The target is a NUDIX hydrolase from the Rhizobium/Agrobacterium group. The surface the binder covers combines a cluster of phenylalanines with exposed basic side chains and neighbouring polar loops.

Target sequence: MRFYQPPSAPTARKGAGCMIMARKTGRFLMCKRAVNTPYALCWASFGGKSEGSESAEQTARREAFEETGHRIDGPVEHLFHFELSTFSFDTFIATVEEEFEPRLNSESEDASWMTLEDIPENVHDGLRAILEDKITVNRLVRHVESTSGRWCDFDRIFRKA

The starting design is a 78-residue helical minibinder: MEKSEKVIDVLFNAADEEKDPQLKGKIWRLGENMAFAMTDDVSIDKGKKLIDRLNATPEQREKLLEIYKKAVEIVESQ

Computed backbone of the complex, before any changes:
């Protein structure tokens, strides 16, 4: 007796985003989501659903521009691939030379440049997934230290699940 | 994770079919949030908690909960 046959080719659902770091400070731009949006009042990086035939990197750059008003033209480095069923989400590290003043859209009510250690507890679940993955946090810390020279306190950044 | 993965897929299909752009986006976010939660808990209480994080209007919340309940029923009827 057959009960359930999953779709033979389920439609892939893809998102991507980036964590934006300033090389000179080793700090990341975090935004606080607006009260009338999903994840209201949670701190997050930038990202969203892929459109058309965009690569994950193209999605991350487009979402960063849409959410901050700042075009990420420099190199990005892949940090984390999340996948469950037909859903996937790729996170990159985007590096800018200096901290900039973001032009927030209606989805965010505040922004702050902060160290990884200072990221508040109340974060978007996508960012939480990164901070709870020990291998990814190690890679993130090494990238910050090698790129900015800022030493990171791994134990203050890694969050046990 | 078997149940939650199937529910997530039904939610994403519901988002594809939704014509109201604001509700469509929130259905997609519901699926995304459920995926990131990494849980096999598909209870109605879990659905309510996930929907609470979407900051939906009362009307949207009612529709999202109905969509979630239907997704669970579809999966559990298999």
């Amino acid at each position: 007796m057959r009960f359930y046959q999953p779709p033979s080719a389920p439609t892939a659902r893809k998102g991507a985003g980036c964590m934006i770091m300033a090389r000179k400070t080793g700090r990341f731009l975090m935004c606080k989501r607006a009260v009338n949006t999903p994840y209201a009042l949670c701190w997050a990086s930038f990202g969203g659903k892929s459109e058309g035939s965009e690569s994950a990197e193209q999605t991350a750059r487009r979402e960063a521009f849409e959410e901050t008003g700042h075009r990420i033209d420099g190199p990005v480095e892949h940090l984390f691939h999340f996948e469950l069923s037909t859903f996937s989400f790729d996170t990159f590290i985007a590096t800018v030379e200096e901290e900039f003043e973001p032009r927030l859209n209606s989805e965010s009510e505040d922004a702050s440049w902060m160290t990884l250690e200072d990221i508040p507890e109340n974060v978007h679940d996508g960012l939480r997934a990164i901070l709870e993955d020990k291998i990814t946090v190690n890679r993130l810390v090494r990238h910050v230290e090698s790129t900015s020279g800022r030493w990171c306190d791994f134990d203050r950044i890694f969050r046990k699940a | 994770m078997e149940k939650s993965e199937k529910v997530i897929d039904v939610l994403f299909n519901a988002a594809d079919e939704e014509k109201d752009p604001q509700l469509k986006g929130k259905i997609w976010r519901l699926g995304e949030n459920m995926a990131f939660a990494m849980t096999d808990d598909v209870s109605i209480d879990k659905g309510k908690k996930l929907i609470d994080r979407l900051n939906a209007t009362p009307e949207q919340r009612e529709k999202l909960l109905e969509i979630y309940k239907k997704a669970v029923e579809i999966v559990e009827s298999q």

The binder's first helix lies along the target's Arg13 and the loop from Leu84 to Thr86, while its second helix covers the aromatic cluster of Phe82, Phe87 and Phe89. Every structure and outcome here is computed, and none is measured by experiment. Each variant is built on the running best, initially the starting design, and compared with it. Changes always refer to the binder.

We score E32L/M38L, and the predicted verdict is a large loss. The binder's Glu32, in helix 2, rests against target Phe87, and Met38, in the following loop, against Phe82. Leucine might seem a natural partner for aromatic rings, but its branched shape may fit less well than these flexible chains. The variant has no reliable placement on the target, so its new contacts are unknown.

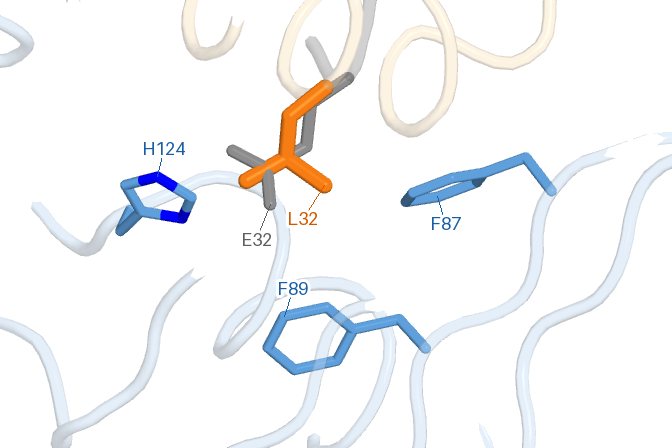
E32L near Phe87, Phe89 and His124, with the old side chain gray, the new one orange and target residues blue. In every panel, a dashed line is a polar contact in that particular model; the text goes by what most predictions agree on, which may be fewer bonds.

For binding to the target, I8V/D9E/E32D is predicted to be strongly detrimental. In binder helix 1, Ile8 only grazes target Leu84, while Asp9 hydrogen-bonds to Ser85 and Thr86. Both acid swaps preserve charge but alter reach, which could disturb those bonds or the packing of position 32 on Phe87.

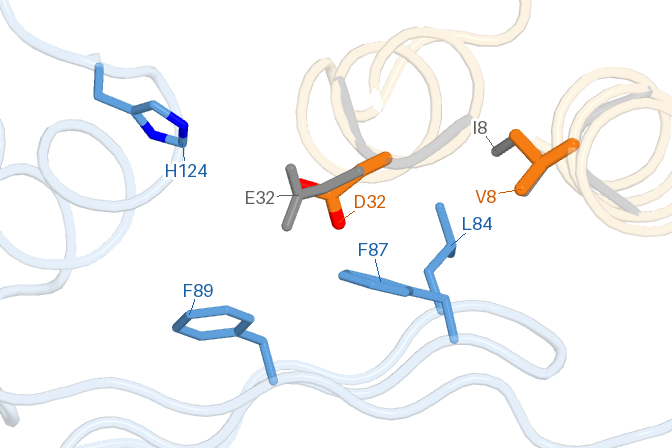
E32D and I8V, overlaid on the earlier pose, near Leu84, Phe87 and Phe89.

With F36Y/L54F, predicted binding deteriorates sharply versus the running best. Binder Phe36, in helix 2, nestles among the target's three clustered phenylalanines, Asp125 and Gly126. Tyrosine adds a hydroxyl that may be hard to accommodate there, although the change at Leu54, a loop residue without lasting target contact, could also matter.

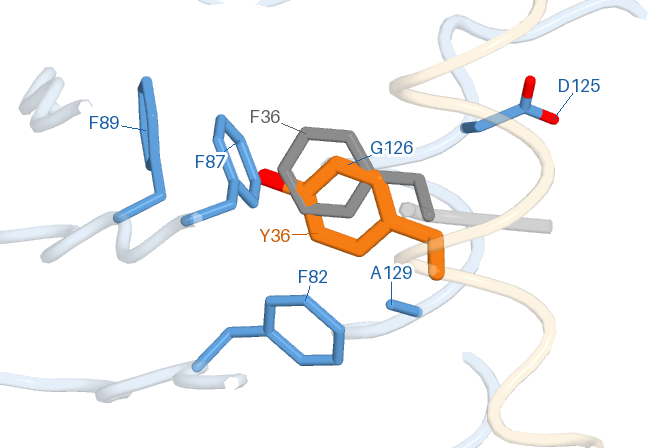
F36Y beside Phe82, Phe87, Phe89 and Asp125.

E32D/L54I receives a computed verdict of heavy loss. Aspartate draws the charge closer to the binder's backbone and offers less carbon surface to target Phe87. It is also a poorer helix former. Again, the accompanying change at position 54 prevents a clean attribution.

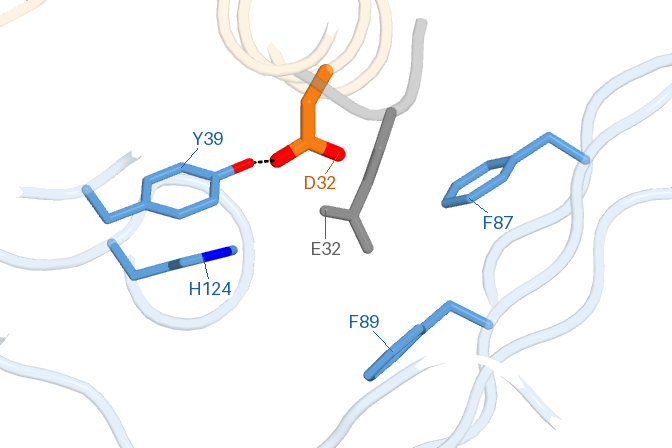
E32D near Phe87, Phe89 and His124.

D9E/D16H is expected to be very harmful to binding. Binder Asp16, in helix 1, forms a salt bridge with target Arg13, which a mostly neutral histidine would replace poorly. Lengthening Asp9 may also misalign its hydrogen bonds to Ser85 and Thr86. No dependable pose emerges to separate these possibilities.

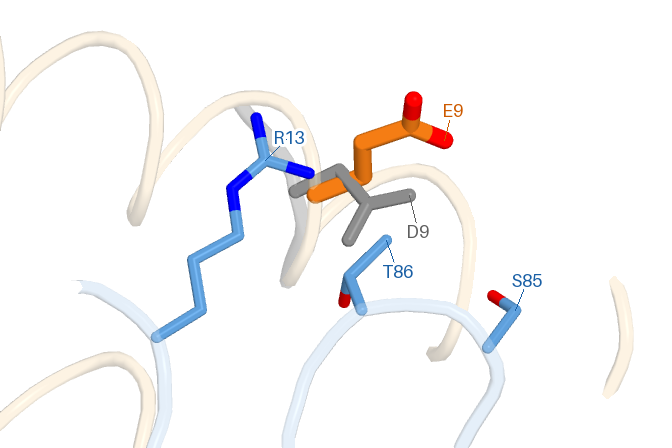
D9E near Arg13, Ser85 and Thr86.

Under E5Y/F36N, modelled binding falls far below the running best. Binder Glu5, in helix 1, lies against target Leu84 and Ser85, where tyrosine would be much bulkier. Asparagine at 36 puts a small polar group where a ring fills the aromatic cluster, plausibly giving up hydrophobic burial.

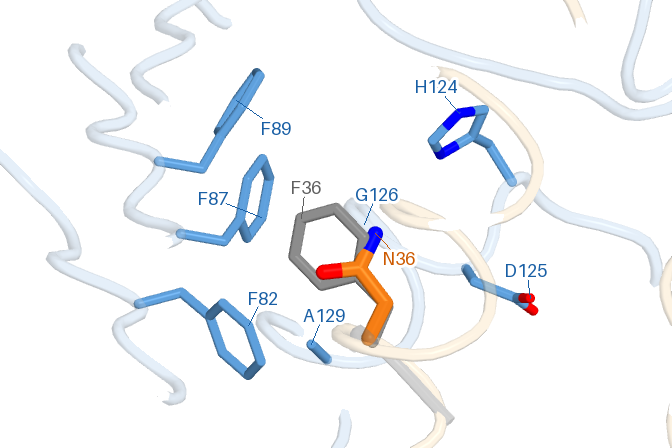
F36N, overlaid on the earlier pose, near Phe82, Phe87 and Phe89.

For A35G/M38F, the predicted verdict is a large loss. Glycine removes the methyl group that binder Ala35 presses against target Phe87 and tends to loosen a helix. Phenylalanine at 38 may be too rigid to follow Phe82 as methionine does.

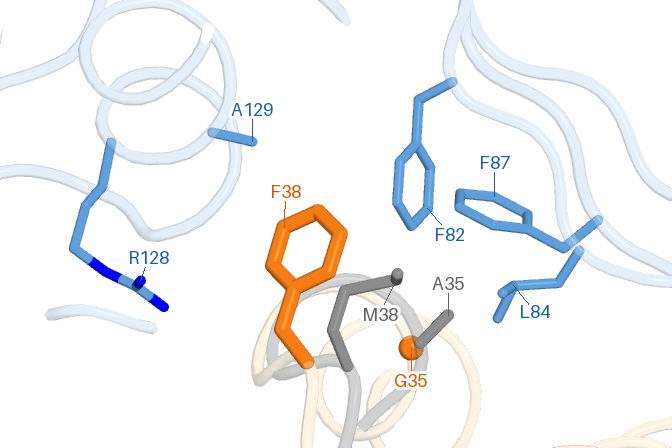
M38F and A35G near Phe82, Leu84 and Phe87.

For target binding, K6E/N55T is predicted to be beneficial. Position 6, in helix 1, makes no persistent target contact before or after. In a binder loop, Asn55 merely brushes target Thr37, whereas Thr55 hydrogen-bonds to the backbone of Glu107.

Other contacts shift too. Binder Arg29 gains a salt bridge to Glu67, Trp28 settles against Arg13, and Glu5 trades packing on Ser85 for hydrogen bonding. Asp9 loses its bond to Ser85, and Glu32 its packing on Phe87. Neither change can be credited alone, and both are carried into the new running best.

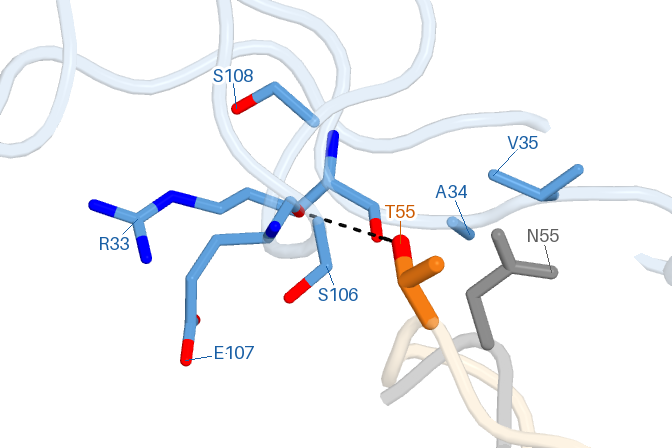
N55T near Arg33, Ser106 and Glu107, with the old binder overlaid on the new pose.

With E6M/N33H, predicted binding drops steeply versus the running best. Binder Asn33, in helix 2, hydrogen-bonds to target His124, and a larger imidazole may not reproduce that geometry. Methionine also removes the negative charge at position 6, an effect that direct contacts cannot assess.

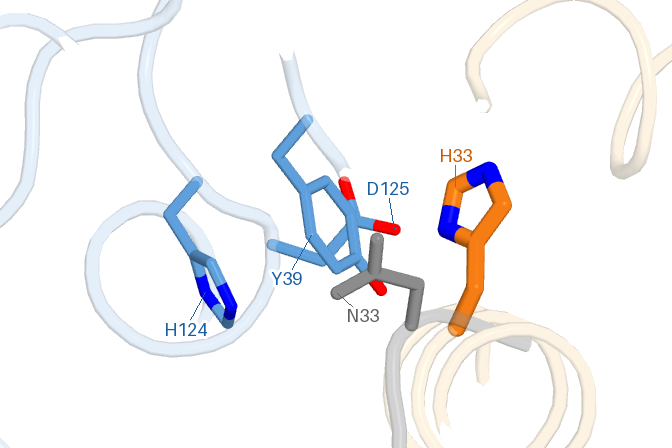
N33H near Tyr39, His124 and Asp125.

M1E/E5D/E32P scores as a large predicted loss. Binder Met1 has only a glancing contact with target Leu84, but Glu5 now bonds to both the side chain and backbone of Ser85, which aspartate may not reach. Proline at 32 lacks a backbone NH and probably distorts helix 2.

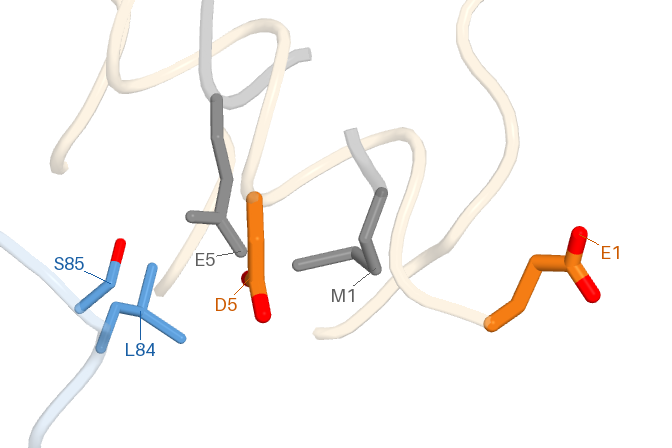
E5D and M1E near Leu84 and Ser85.

K26R/E32I is computed to be highly detrimental to binding. Both positions lie in binder helix 2 and now touch the target only lightly: Lys26 at Ser106, and Glu32 at Phe87, Phe89 and His124. Such faint contacts do not explain the size of the effect.

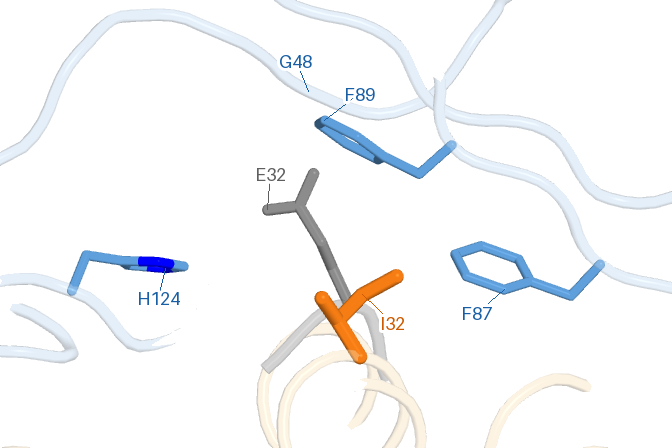
E32I near Gly48, Phe87, Phe89 and His124.

With F12L/Q78T, expected binding is far weaker than for the running best. Binder Phe12, in helix 1, lies against target Arg13 and Phe87, and leucine cannot offer them a flat aromatic face. The terminal Gln78 has no stable target contact at this stage, making the lost ring the likelier cause.

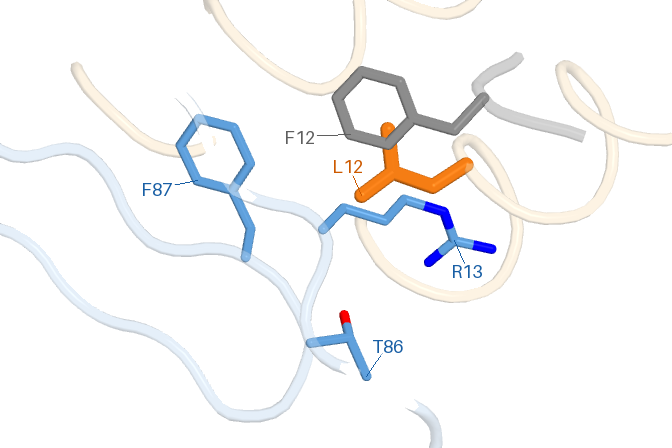
F12L near Arg13, Thr86 and Phe87.

The predicted verdict on F12L/F36Y is a heavy loss. Two binder rings are altered together, including Phe36, now seated against target Phe82, Phe89 and His124 through Gly126. Each change has already appeared in a much poorer variant, though neither has been isolated.

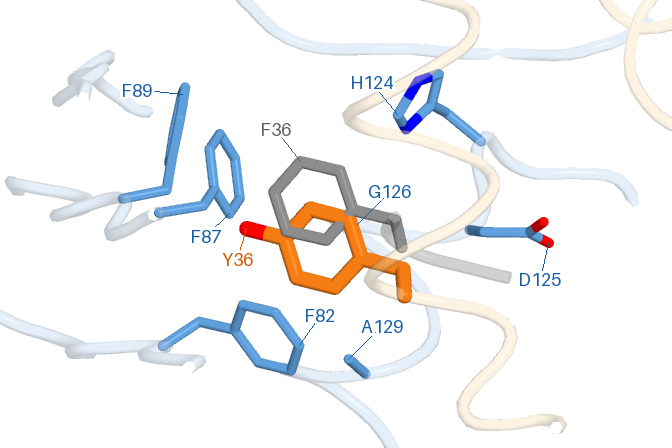
F36Y among Phe82, Phe89, His124 and Asp125.

For binding, E6A/F36W/R61H is predicted to be very unfavorable. Tryptophan keeps binder position 36 aromatic but may overfill its niche. The variant also removes charges at Glu6 and at Arg61, a helix 4 residue that just skims target Thr37.

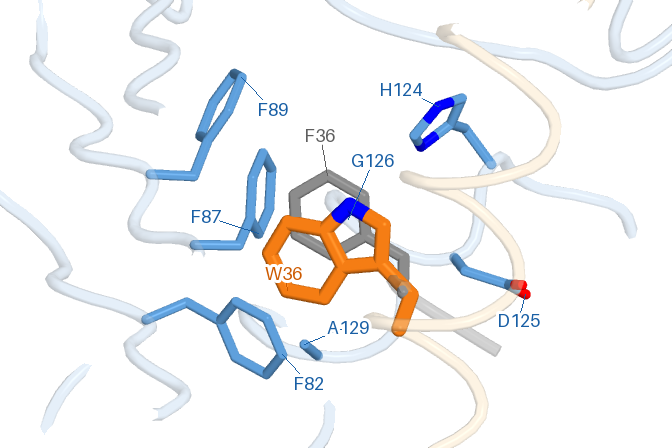
F36W among Phe82, Phe89, His124 and Gly126.

With E5Y/F36M, modelled binding deteriorates greatly versus the running best. Methionine keeps position 36 hydrophobic but lacks a ring, while tyrosine removes the carboxylate that binder Glu5 presents to target Ser85. Either could account for the absence of a credible pose.

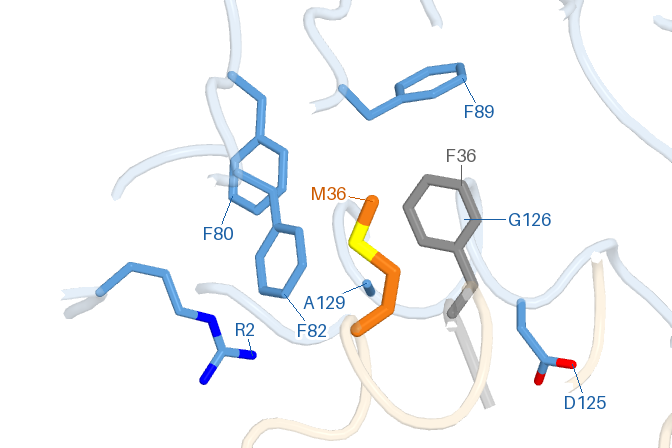
F36M near Phe82, Phe89 and Asp125.

We score A14M/N33D/T55N, and the predicted verdict is a gain. Binder Asp33 keeps the hydrogen bond to target His124 and adds a salt bridge to the target's Arg33, supplying charge with little change in shape. Asn55 replaces threonine's bond to Glu107 with bonds to the backbones of Arg33 and Ser106, and lies against Arg33, Glu107 and Glu109. The same asparagine makes little contact in the starting design, so its role evidently depends on context.

Position 14, in helix 1, stays out of steady contact. Elsewhere, binder Phe12 gains a backbone hydrogen bond to Arg13, and Met1 and Glu32 pack against Leu84 and Phe87, respectively. All three changes enter the running best, with the credit unresolved.

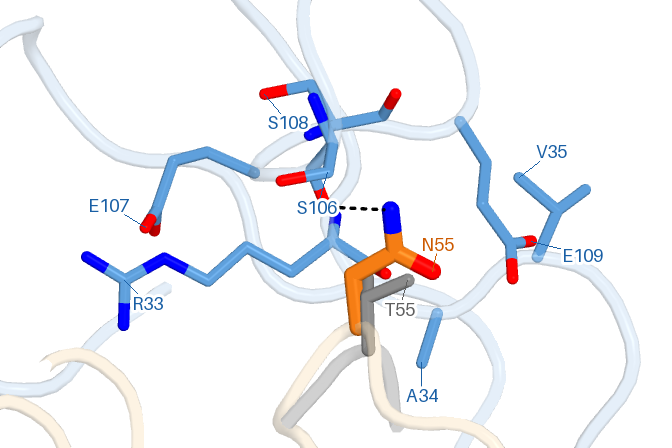
T55N near Arg33, Ser106, Glu107 and Glu109.

For binding to the target, D16L/N55D is predicted to be detrimental. Binder Leu16 only grazes target Arg13 and Lys49, both of which form salt bridges with Asp16. Asp55 rests on Ala34 and Glu107 without asparagine's hydrogen bonds, plausibly because it lacks an amide donor and brings negative charge to an acidic patch. Binder Asp9 picks up a salt bridge to Arg13, but Phe12 loses its backbone bond there, and Trp28 and Glu32 lose packing on the aromatic cluster.

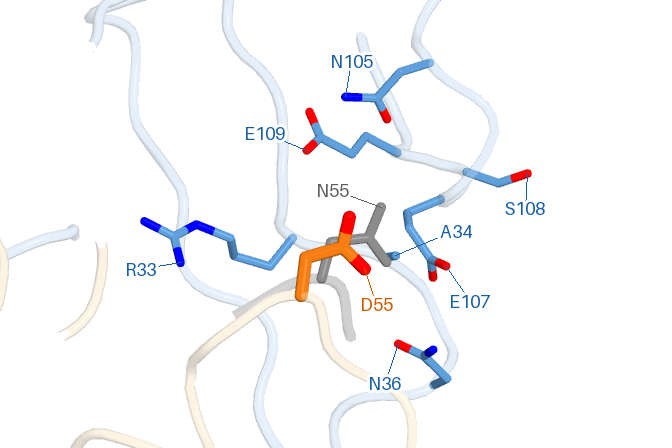
N55D near Arg33, Ala34, Glu107 and Glu109.

With E2L/K46F, predicted binding improves over the running best. Neither binder position, one at the amino terminus and one in helix 3, holds a target contact before or after. Binder Arg29 gains packing against Glu107, while Met1 loses it against Leu84. The contacts offer no clear explanation, so the effect may be indirect. Both changes are kept.

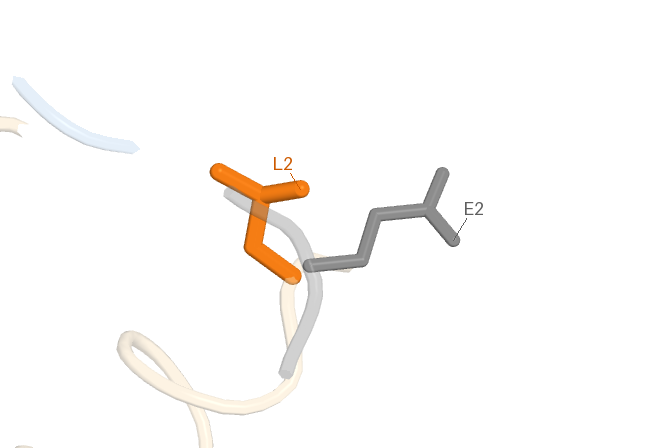
E2L, with no target residue close enough to be drawn.

F12L/N13R/W28F draws a computed verdict of large loss. All three binder residues engage target Arg13. Arginine in place of the hydrogen-bonding Asn13 sets like charges together, leucine removes the ring at 12, and phenylalanine shrinks the surface that Trp28 spreads across Arg13, Lys49 and Phe87.

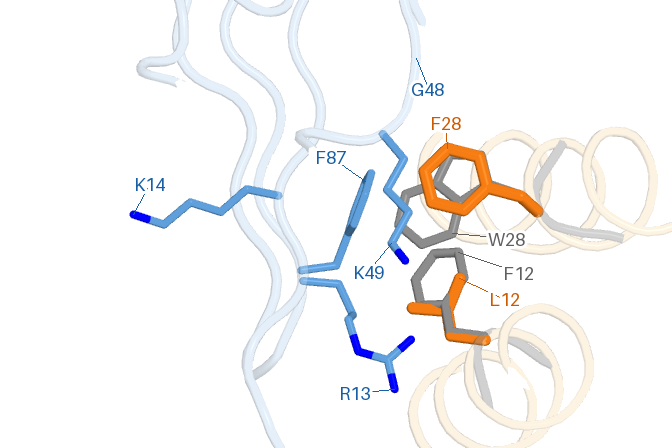
W28F and F12L, overlaid on the earlier pose, near Arg13, Lys49 and Phe87.

The overall best design carries E2L/K6E/A14M/N33D/K46F, with position 55 back at asparagine. Its interface is confidently modelled, and its predicted binding is far better than that of the starting design.

Final sequence: MLKSEEVIDVLFNMADEEKDPQLKGKIWRLGEDMAFAMTDDVSIDFGKKLIDRLNATPEQREKLLEIYKKAVEIVESQ

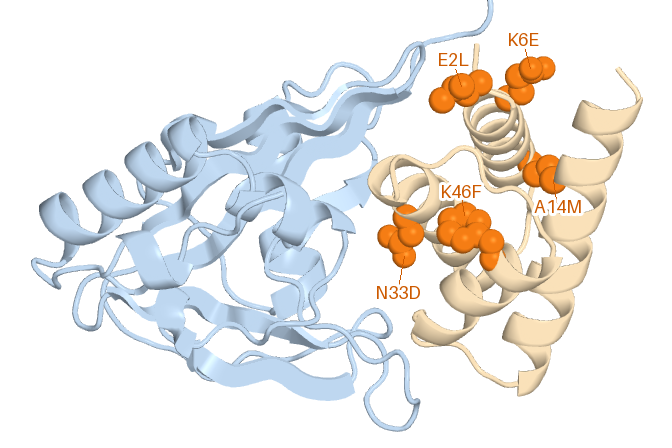
The final complex, with the target pale blue, the binder pale orange and side chains that differ from the start as orange spheres.

Because every variant combines changes, the lessons for single positions are inferences. The predictions favor a binder that covers the target's aromatic cluster with Phe36, supported by Ala35 and Met38, and presents the rings of Phe12 and Trp28 to Arg13 and Phe87.

Around this core, they favor matched polar partners: Asp16 for target Arg13 and Lys49, Asn13 for Arg13, Glu5 for Ser85, and Asp33 for Arg33 and His124. Binder Arg29 pairs with Glu67 and Glu107, a neutral hydrogen-bonding residue at 55 suits the loop around Ser106, and Lys49, Asp52 and Arg53 of binder helix 3 rest on target Tyr39.

The predictions argue against resizing the binder's interface rings, removing the charge at 16, placing an acid at 55, or replacing Glu32, even though its contacts are modest.